Engineer: A lone tryptophan sits in the binding site of this target, a DUF1653 domain-containing protein from the Terrabacteria group. The binder is an antibody Fv, numbered sequentially along each chain.

Target: MRAIQVHTLYRHFKGKLYYVEAVAIDSETEREMVVYRAMYGERKLWVRPKEMFLSAVDAGKANPTGQHYRFEVYQGR

Starting binder: VH: EVQLVQSGAEVKKPGESLKISCKGSGYTVSGVSVGWVRQMPGKGLEWMGIIDYEVGRTRYSPSFQGQVTISADKSITTAYLQWSSLKASDTAMYYCARGSLTTKPYAYDLWGQGTLVTVSS VL: DIVMTQTPLSSPVTLGQPASISCRSSQSLEDPDGEQMLSWLQQRPGQPPRLLIYEAEDRASGVPDRFSGSGAGTDFTLKISRVEAEDVGVYYCMQVLRLPRTFGGGTKVEIK

Predicted starting complex, target first:
């Protein structure tokens, strides 16, 4: 399983950018949660299970960026 | 083969207790949830609650909080729905459904065959 | 709770003709990643529900391509391009954005 890089910009496969601030533990479920901030709009801070954040794009799903993973480290262009 | 098999139909009287089961096979419990859904005769679907197999934690719909108990035994991949005191209004079909907590959360891609519960005096 | 409203309540359709079912939510179903957290279920007579569509537009495994989903935000549509006899049943939308999960009231598709 890929490691989460904290303090790192990621691109969602639909093109939007997110900044990963931390990995935290959900106190109720004890799952690892990725804490990430939208780099658009109101720049809200979100959490999502680490396994979901690291998951691949479903076969057959529309994939504008062509990424293999739903979130990938973004290097800029 | 991946499936959910529910316990058989029940005929009960008001005030009796009941525990019905939903046994999964062909998959591991890691990152899996089971939801319970009620369908009253001739009516639509109602979400009752969910249990996370891995940690045993439950969440209930407000309408069902305190009315039923959802539990699981992950060693046999089985979820349970339980009433301490049945009412005639509990007469319904009850479905269990499986969802992922980690990859495609809450898609409910696998459903049990249903358990008909009839409560009459 | 997110309220889900389906129309029509009943959709009698001639074999081979299209059917269209609408679902509206009381609030946006868009998740933080821009995914639409809406599922469509089919319940054939006497059978349990079956997942047809997840994330508004993605067909579940084994679902024929005559079923398609679309929509965003609060308005969603399920279409059956050519209704077959096996498509008779009740169709439900279900939001999976928040707990409690909530269903639409159902749409009965039947052959006329």
């Amino acid at each position: 399983m890929r490691a989460i890089q904290v303090h790192t910009l990621y691109r969602h496969f639909k093109g939007k950018l997110y900044y990963v601030e931390a990995v935290a533990i959900d106190s109720e479920t004890e799952r690892e949660m990725v804490v990430y901030r939208a780099m658009y709009g109101e720049r809200k801070l979100w959490v999502r299970p680490k396994e979901m954040f690291l998951s691949a794009v479903d076969a057959g799903k529309a994939n504008p960026t062509g990424q293999h993973y739903r979130f990938e480290v973004y290097q800029g262009r | 083969e991946v499936q959910l098999v529910q316990s058989g139909a029940e005929v009960k009287k008001p005030g009796e207790s009941l525990k019905i089961s939903c046994k999964g096979s062909g998959y591991t419990v890691s990152g899996v949830s089971v939801g319970w859904v009620r369908q009253m005769p001739g009516k639509g679907l109602e979400w009752m609650g969910i249990i996370d197999y891995e940690v045993g934690r439950t969440r209930y719909s407000p309408s069902f909080q305190g009315q039923v108990t959802i539990s699981a035994d992950k060693s046999i991949t089985t979820a349970y729905l339980q009433w301490s005191s049945l009412k005639a209004s509990d007469t319904a079909m009850y479905y269990c459904a499986r969802g992922s907590l980690t990859t495609k959360p809450y898609a409910y891609d696998l459903w049990g065959q249903g358990t008909l519960v009839t409560v009459s005096s | 709770d997110i309220v889900m409203t389906q129309t029509p309540l009943s959709s009698p359709v001639t074999l081979g003709q299209p059917a269209s079912i609408s679902c509206r939510s009381s609030q946006s179903l868009e998740d933080p990643d821009g995914e639409q957290m809406l599922s469509w279920l089919q319940q054939r007579p006497g059978q349990p529900p079956r997942l047809l569509i997840y994330e508004a537009e993605d067909r579940a495994s084994g679902v024929p391509d005559r079923f398609s989903g679309s929509g965003a935000g609060t308005d969603f549509t399920l279409k059956i391009s050519r209704v077959e006899a096996e498509d008779v049943g009740v169709y439900y939308c279900m939001q999976v954005l928040r707990l409690p999960r909530t269903f639409g009231g159902g749409t009965k598709v039947e052959i006329k």

What are the comparisons based on?

Analyst: The structures and the effect of every edit are computed predictions, not measurements. Each mutant is compared with the parent, the best design so far.

Engineer: Is light-chain D31P enhancing, neutral or detrimental for affinity?

Analyst: Detrimental, by prediction. D31 in CDR-L1 forms a salt bridge with target R48, and the mutant has no reliable pose. Proline removes the charge and restricts the backbone, and either could matter.

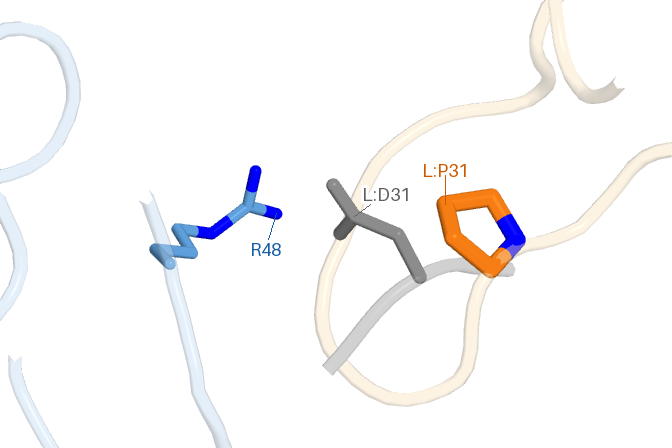
Light-chain D31P beside target R48, with the old side chain gray, the new one orange and target residues blue. Here and below, any dashes link polar atoms that lie close in one sampled model; a bond that most other predictions lack is treated as absent in the text.

Engineer: Heavy-chain R57F and T103V with light-chain D58A: good idea or bad idea?

Analyst: Neither, really. Predicted binding holds about steady, so the parent stays. The heavy-chain positions give up only glancing contacts. In CDR-L2, A58 still rests against target K61 but loses the salt bridge. Light-chain E57 picks one up with that lysine, which may compensate.

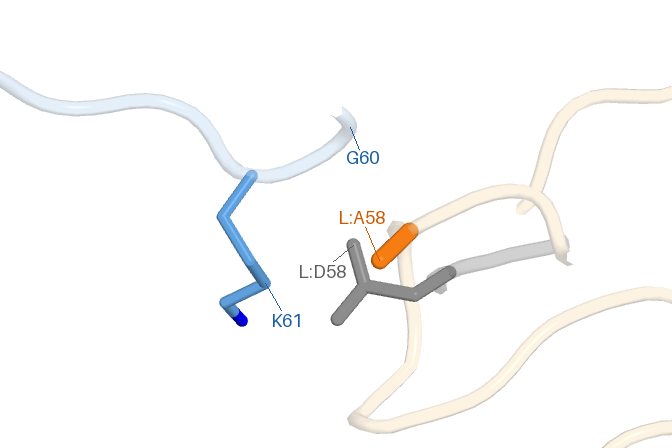
Light-chain D58A with target G60 and K61.

Engineer: Gain, loss or no change from heavy-chain S30K?

Analyst: A predicted gain, and this mutant becomes the parent. S30 in CDR-H1 has no lasting contact, whereas lysine forms a salt bridge with target E51. Its reach and positive charge probably account for the improvement.

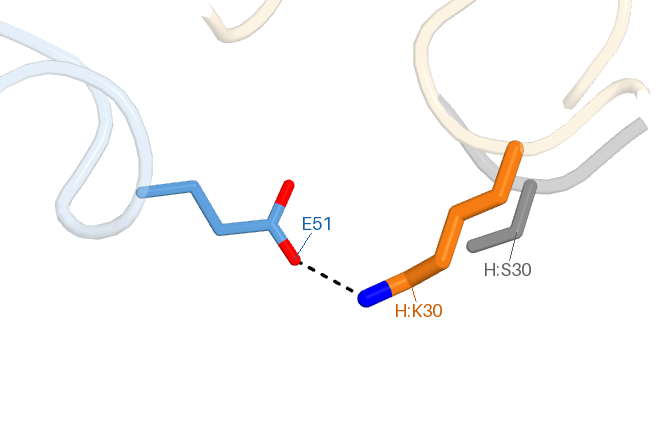
Heavy-chain S30K with target E51.

Engineer: How would you tag heavy-chain K30Y: better, worse or tie?

Analyst: Far worse, as modelled. Tyrosine cannot replace the salt bridge to target E51, and no dependable pose emerges. The ring may also be hard to accommodate here.

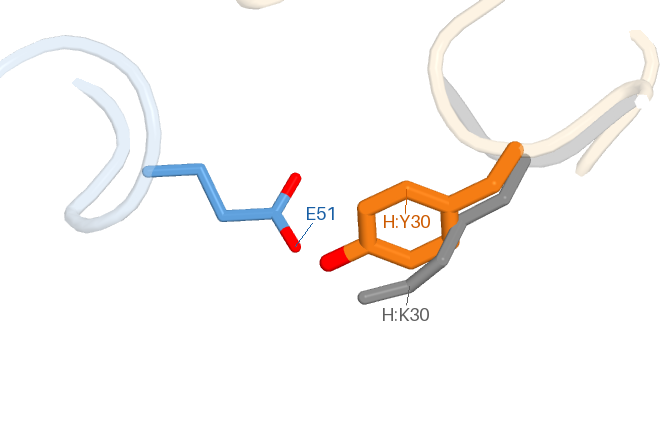
Heavy-chain K30Y near target E51, with the mutant laid onto the parent's pose.

Engineer: Is the light-chain E35S mutant a weaker or stronger partner?

Analyst: Much weaker, the prediction suggests. E35 in CDR-L1 lies against target H12 and F13, hydrogen-bonds to H12 and forms a salt bridge with R70. The mutant cannot be placed with confidence. Serine is probably too short to cover that patch, though this edit alone cannot separate lost packing from lost charge.

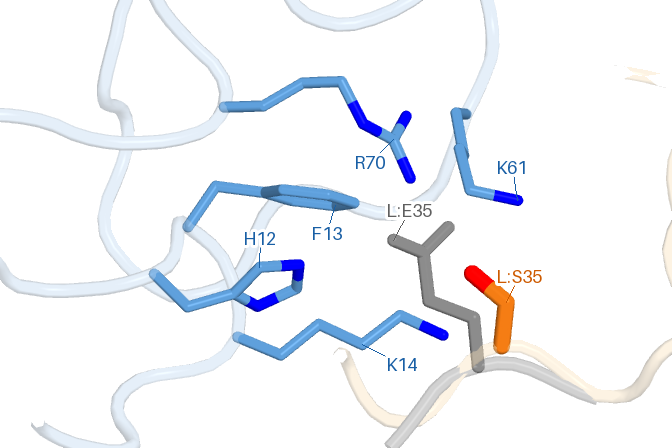
Light-chain E35S with target H12, F13, K14, K61 and R70.

Engineer: Can light-chain P32H out-bind the parent?

Analyst: No, it is predicted to fall short. P32 in CDR-L1 leans on the target's tryptophan, W46, while its backbone hydrogen-bonds to target Y18 and Y40. Histidine keeps these and adds hydrogen bonds to target Y36 and R48. Contacts shift elsewhere too, with heavy-chain T102 and K104 losing their packing on target R31 and M52, respectively. The larger ring may buy local contacts at the expense of overall fit.

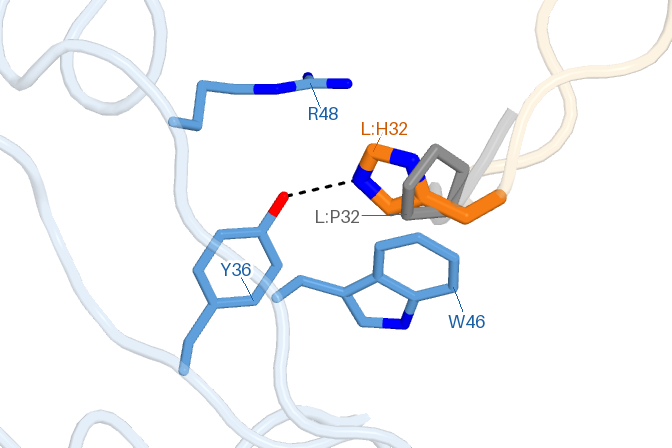
Light-chain P32H with target Y36, W46 and R48.

Engineer: Classify heavy-chain L101V and T102V with light-chain E55N: enhancing, neutral or detrimental?

Analyst: Strongly detrimental in the prediction, with no trustworthy pose. In the parent's CDR-H3, L101 grazes target P49, while T102 sits against R31 and P49 and shares a backbone hydrogen bond with M52. E55 in CDR-L2 bridges to target K61 and R70. Losing that charge is a plausible cause, but the edits cannot be judged separately.

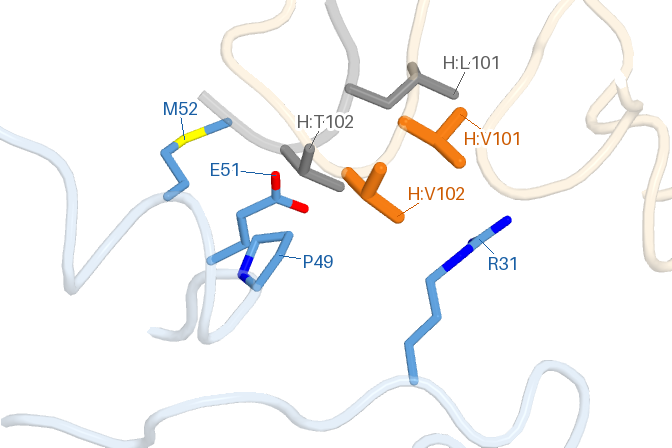
Heavy-chain T102V and L101V with target R31, P49, E51 and M52.

Engineer: Light-chain P32M: good idea or bad idea for binding?

Analyst: Bad idea; predicted binding drops sharply. Proline fits against target W46, but the methionine mutant finds no convincing pose. Together with histidine, this suggests there is little room for a larger side chain.

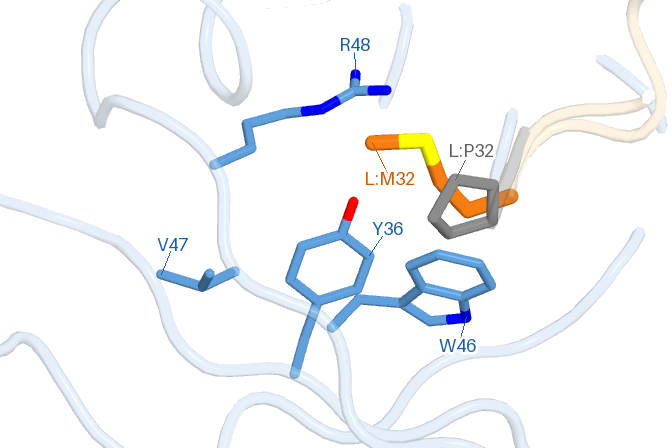
Light-chain P32M with target Y36, W46, V47 and R48.

Engineer: Gain, loss or no change from heavy-chain Y106M?

Analyst: A computed gain, making this the new parent. Y106 in CDR-H3 has no stable contact in the outgoing parent, while methionine settles against target M52. That hydrophobic contact may be what helps, even though light-chain E55 now comes near the like-charged target D58.

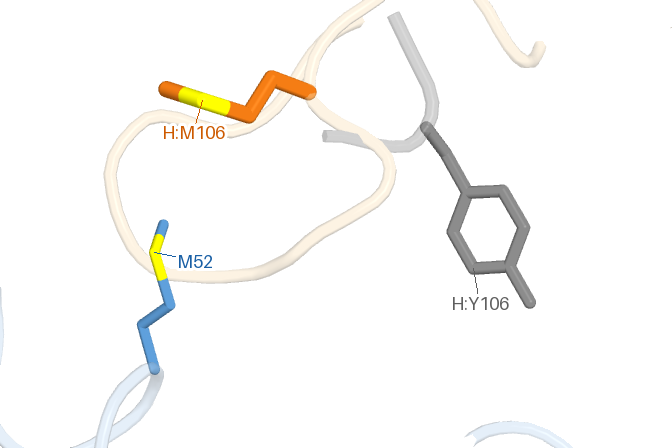
Heavy-chain Y106M near target M52, with the old binder laid onto the new pose.

Engineer: Better, worse or tie for heavy-chain R57V?

Analyst: A predicted tie, so the edit is not kept. In this parent, R57 in CDR-H2 forms a salt bridge with target E28, and valine makes no consistent contact. Heavy-chain V55 gains packing on target R31, while light-chain E30 loses a bridge to target K16. The arginine looks dispensable.

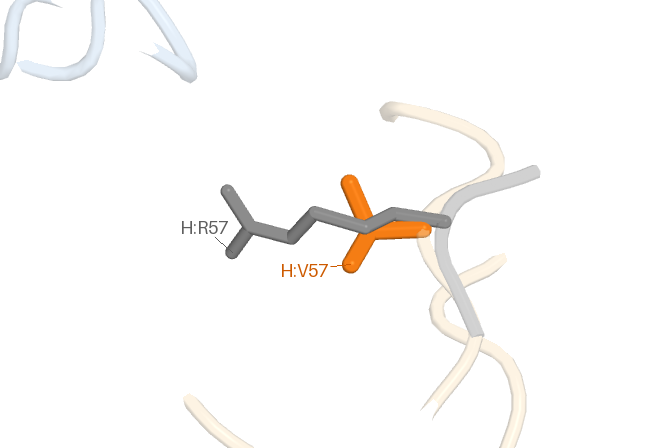
Heavy-chain R57V, with the old binder laid onto the new pose and no target residue close enough to draw.

Engineer: Does heavy-chain R57L with light-chain G34D and Y54F make a weaker or stronger partner?

Analyst: Weaker, by prediction. D34 in CDR-L1 gains a salt bridge to target K16 and a backbone hydrogen bond to K14, but light-chain E30 loses its own bridge to K16. Leucine gives up the bridge to target E28, and phenylalanine, in the framework, lacks the hydroxyl that bonds to target D58. The new contacts may not repay these losses, but no single edit can be blamed.

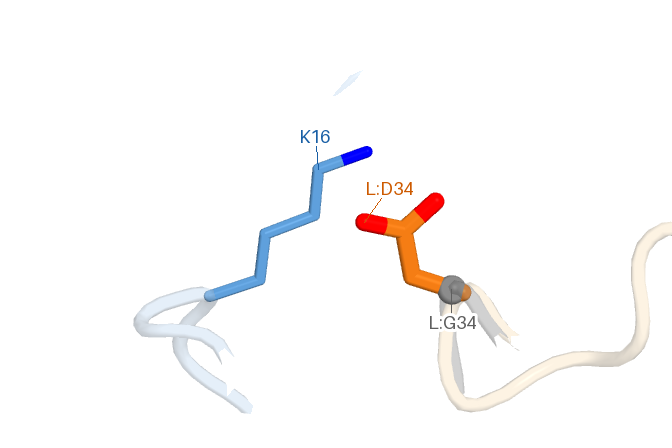
Light-chain G34D with target K16.

Engineer: Can heavy-chain R57V and M106Y with light-chain E35M out-bind the parent?

Analyst: Yes, it is predicted to, and all three edits carry forward. M35 keeps the packing on target H12, F13 and K14 without glutamate's hydrogen bond or salt bridge. Given the serine result, length seems to matter more than charge there. The restored Y106 now lies against target M52, as methionine does, and V57 just brushes target T29. Heavy-chain K30 regains its bridge to target E51, absent in the outgoing parent, while heavy-chain T102 loses its hold on R31, P49 and M52. With so much shifting, the credit belongs to the combination.

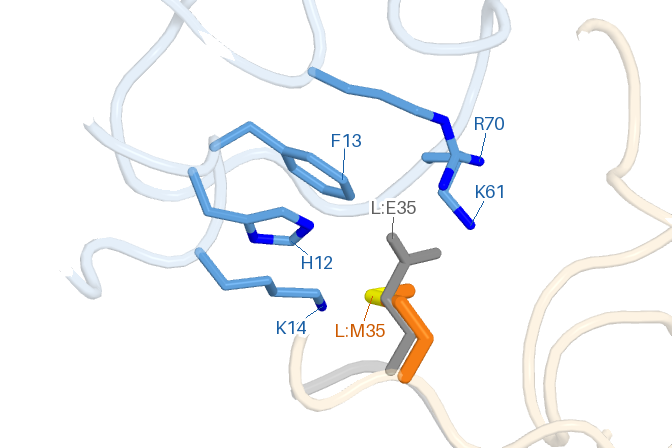
Light-chain E35M with target H12, F13, K14, K61 and R70.

Engineer: Is heavy-chain T103S enhancing, neutral or detrimental?

Analyst: Neutral, as computed, and the parent stays. Either residue at this CDR-H3 position only skims target D58, so threonine's extra methyl group seems to contribute little.

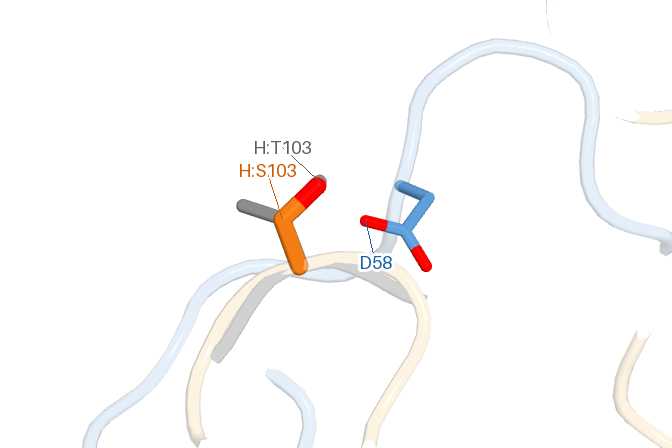
Heavy-chain T103S with target D58.

Engineer: And light-chain E55W, good idea or bad?

Analyst: Bad; expected binding falls steeply. Although close to target D58, the glutamate pairs with the positive K61 and R70. Tryptophan puts uncharged bulk in its place, and the mutant has no reliable pose. Lost charge, crowding or both could be responsible.

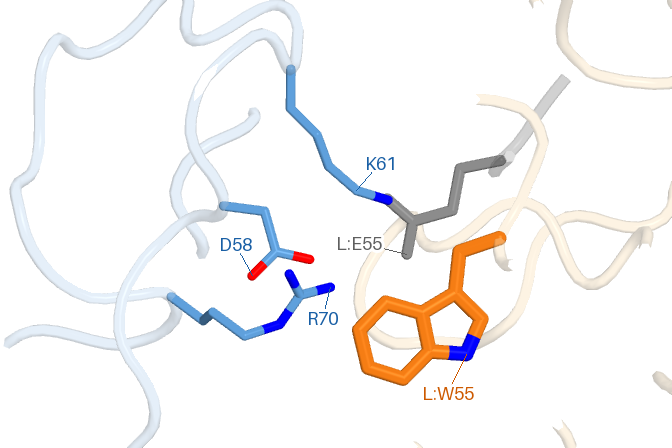
Light-chain E55W with target D58, K61 and R70.

Engineer: Gain, loss or no change from heavy-chain V55Q and L101Y with light-chain D33V?

Analyst: A large predicted loss. In CDR-L1, valine still fits against target H12, R48 and F71, but forfeits aspartate's hydrogen bond to Y36 and salt bridge to R48. Q55 in CDR-H2 keeps target T29 and loses R31, while Y101 gains packing and a hydrogen bond with that arginine. Removing a polar partner from target Y36 and R48 is a likely cost, though that edit is not isolated.

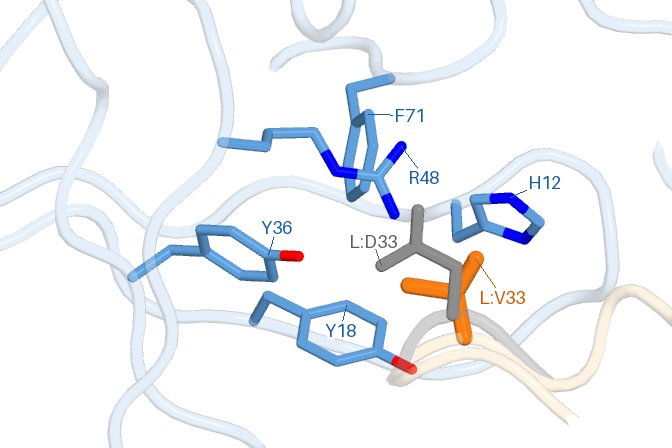
Light-chain D33V with target H12, Y18, Y36, R48 and F71.

Engineer: Tag light-chain P32A: better, worse or tie?

Analyst: A tie in the prediction, so proline stays. Alanine preserves the backbone hydrogen bonds to target Y18 and Y40 and the contact with W46. Compactness, more than the proline ring itself, appears to suit this spot.

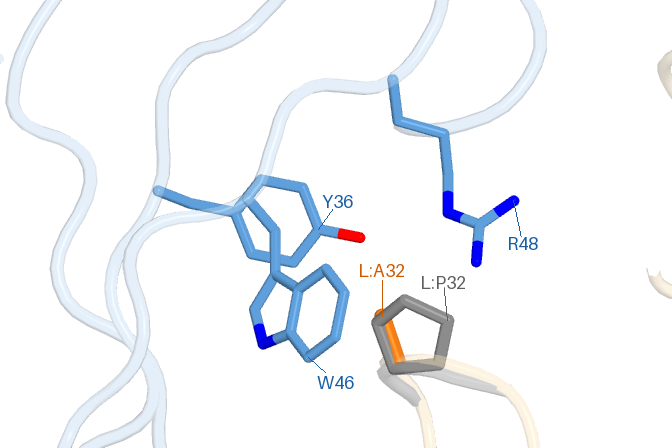
Light-chain P32A with target Y36, W46 and R48.

Engineer: Which design ranks highest overall?

Analyst: The one carrying heavy-chain S30K and R57V with light-chain E35M. It is predicted to be far better than the start, with moderate confidence in its interface.

Its sequence: VH: EVQLVQSGAEVKKPGESLKISCKGSGYTVKGVSVGWVRQMPGKGLEWMGIIDYEVGVTRYSPSFQGQVTISADKSITTAYLQWSSLKASDTAMYYCARGSLTTKPYAYDLWGQGTLVTVSS VL: DIVMTQTPLSSPVTLGQPASISCRSSQSLEDPDGMQMLSWLQQRPGQPPRLLIYEAEDRASGVPDRFSGSGAGTDFTLKISRVEAEDVGVYYCMQVLRLPRTFGGGTKVEIK

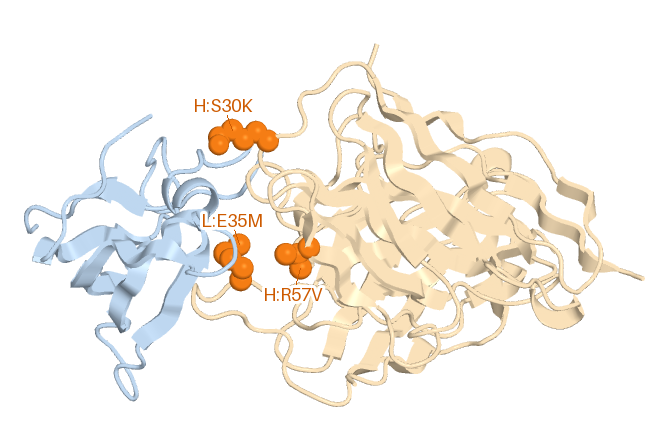
The whole final complex, with the target pale blue, the binder pale orange and side chains that differ from the start as orange spheres.

Engineer: So what does this target want from a binder?

Analyst: The predictions favor light-chain acids facing the target's positive residues: D31 and D33 at R48, and E55 at K61 and R70. They also favor proline or alanine at light-chain 32 beside target W46, and a long side chain at light-chain 35 across target H12, F13 and K14.

On the heavy chain, they favor lysine at 30 for target E51 and hydrophobic contact from 106 to target M52, which methionine or tyrosine can supply depending on the surrounding design. Heavy-chain 57 and 103 appear tolerant.

They argue against removing those light-chain acids, enlarging light-chain 32, shrinking light-chain 35 to serine or putting tyrosine at heavy-chain 30.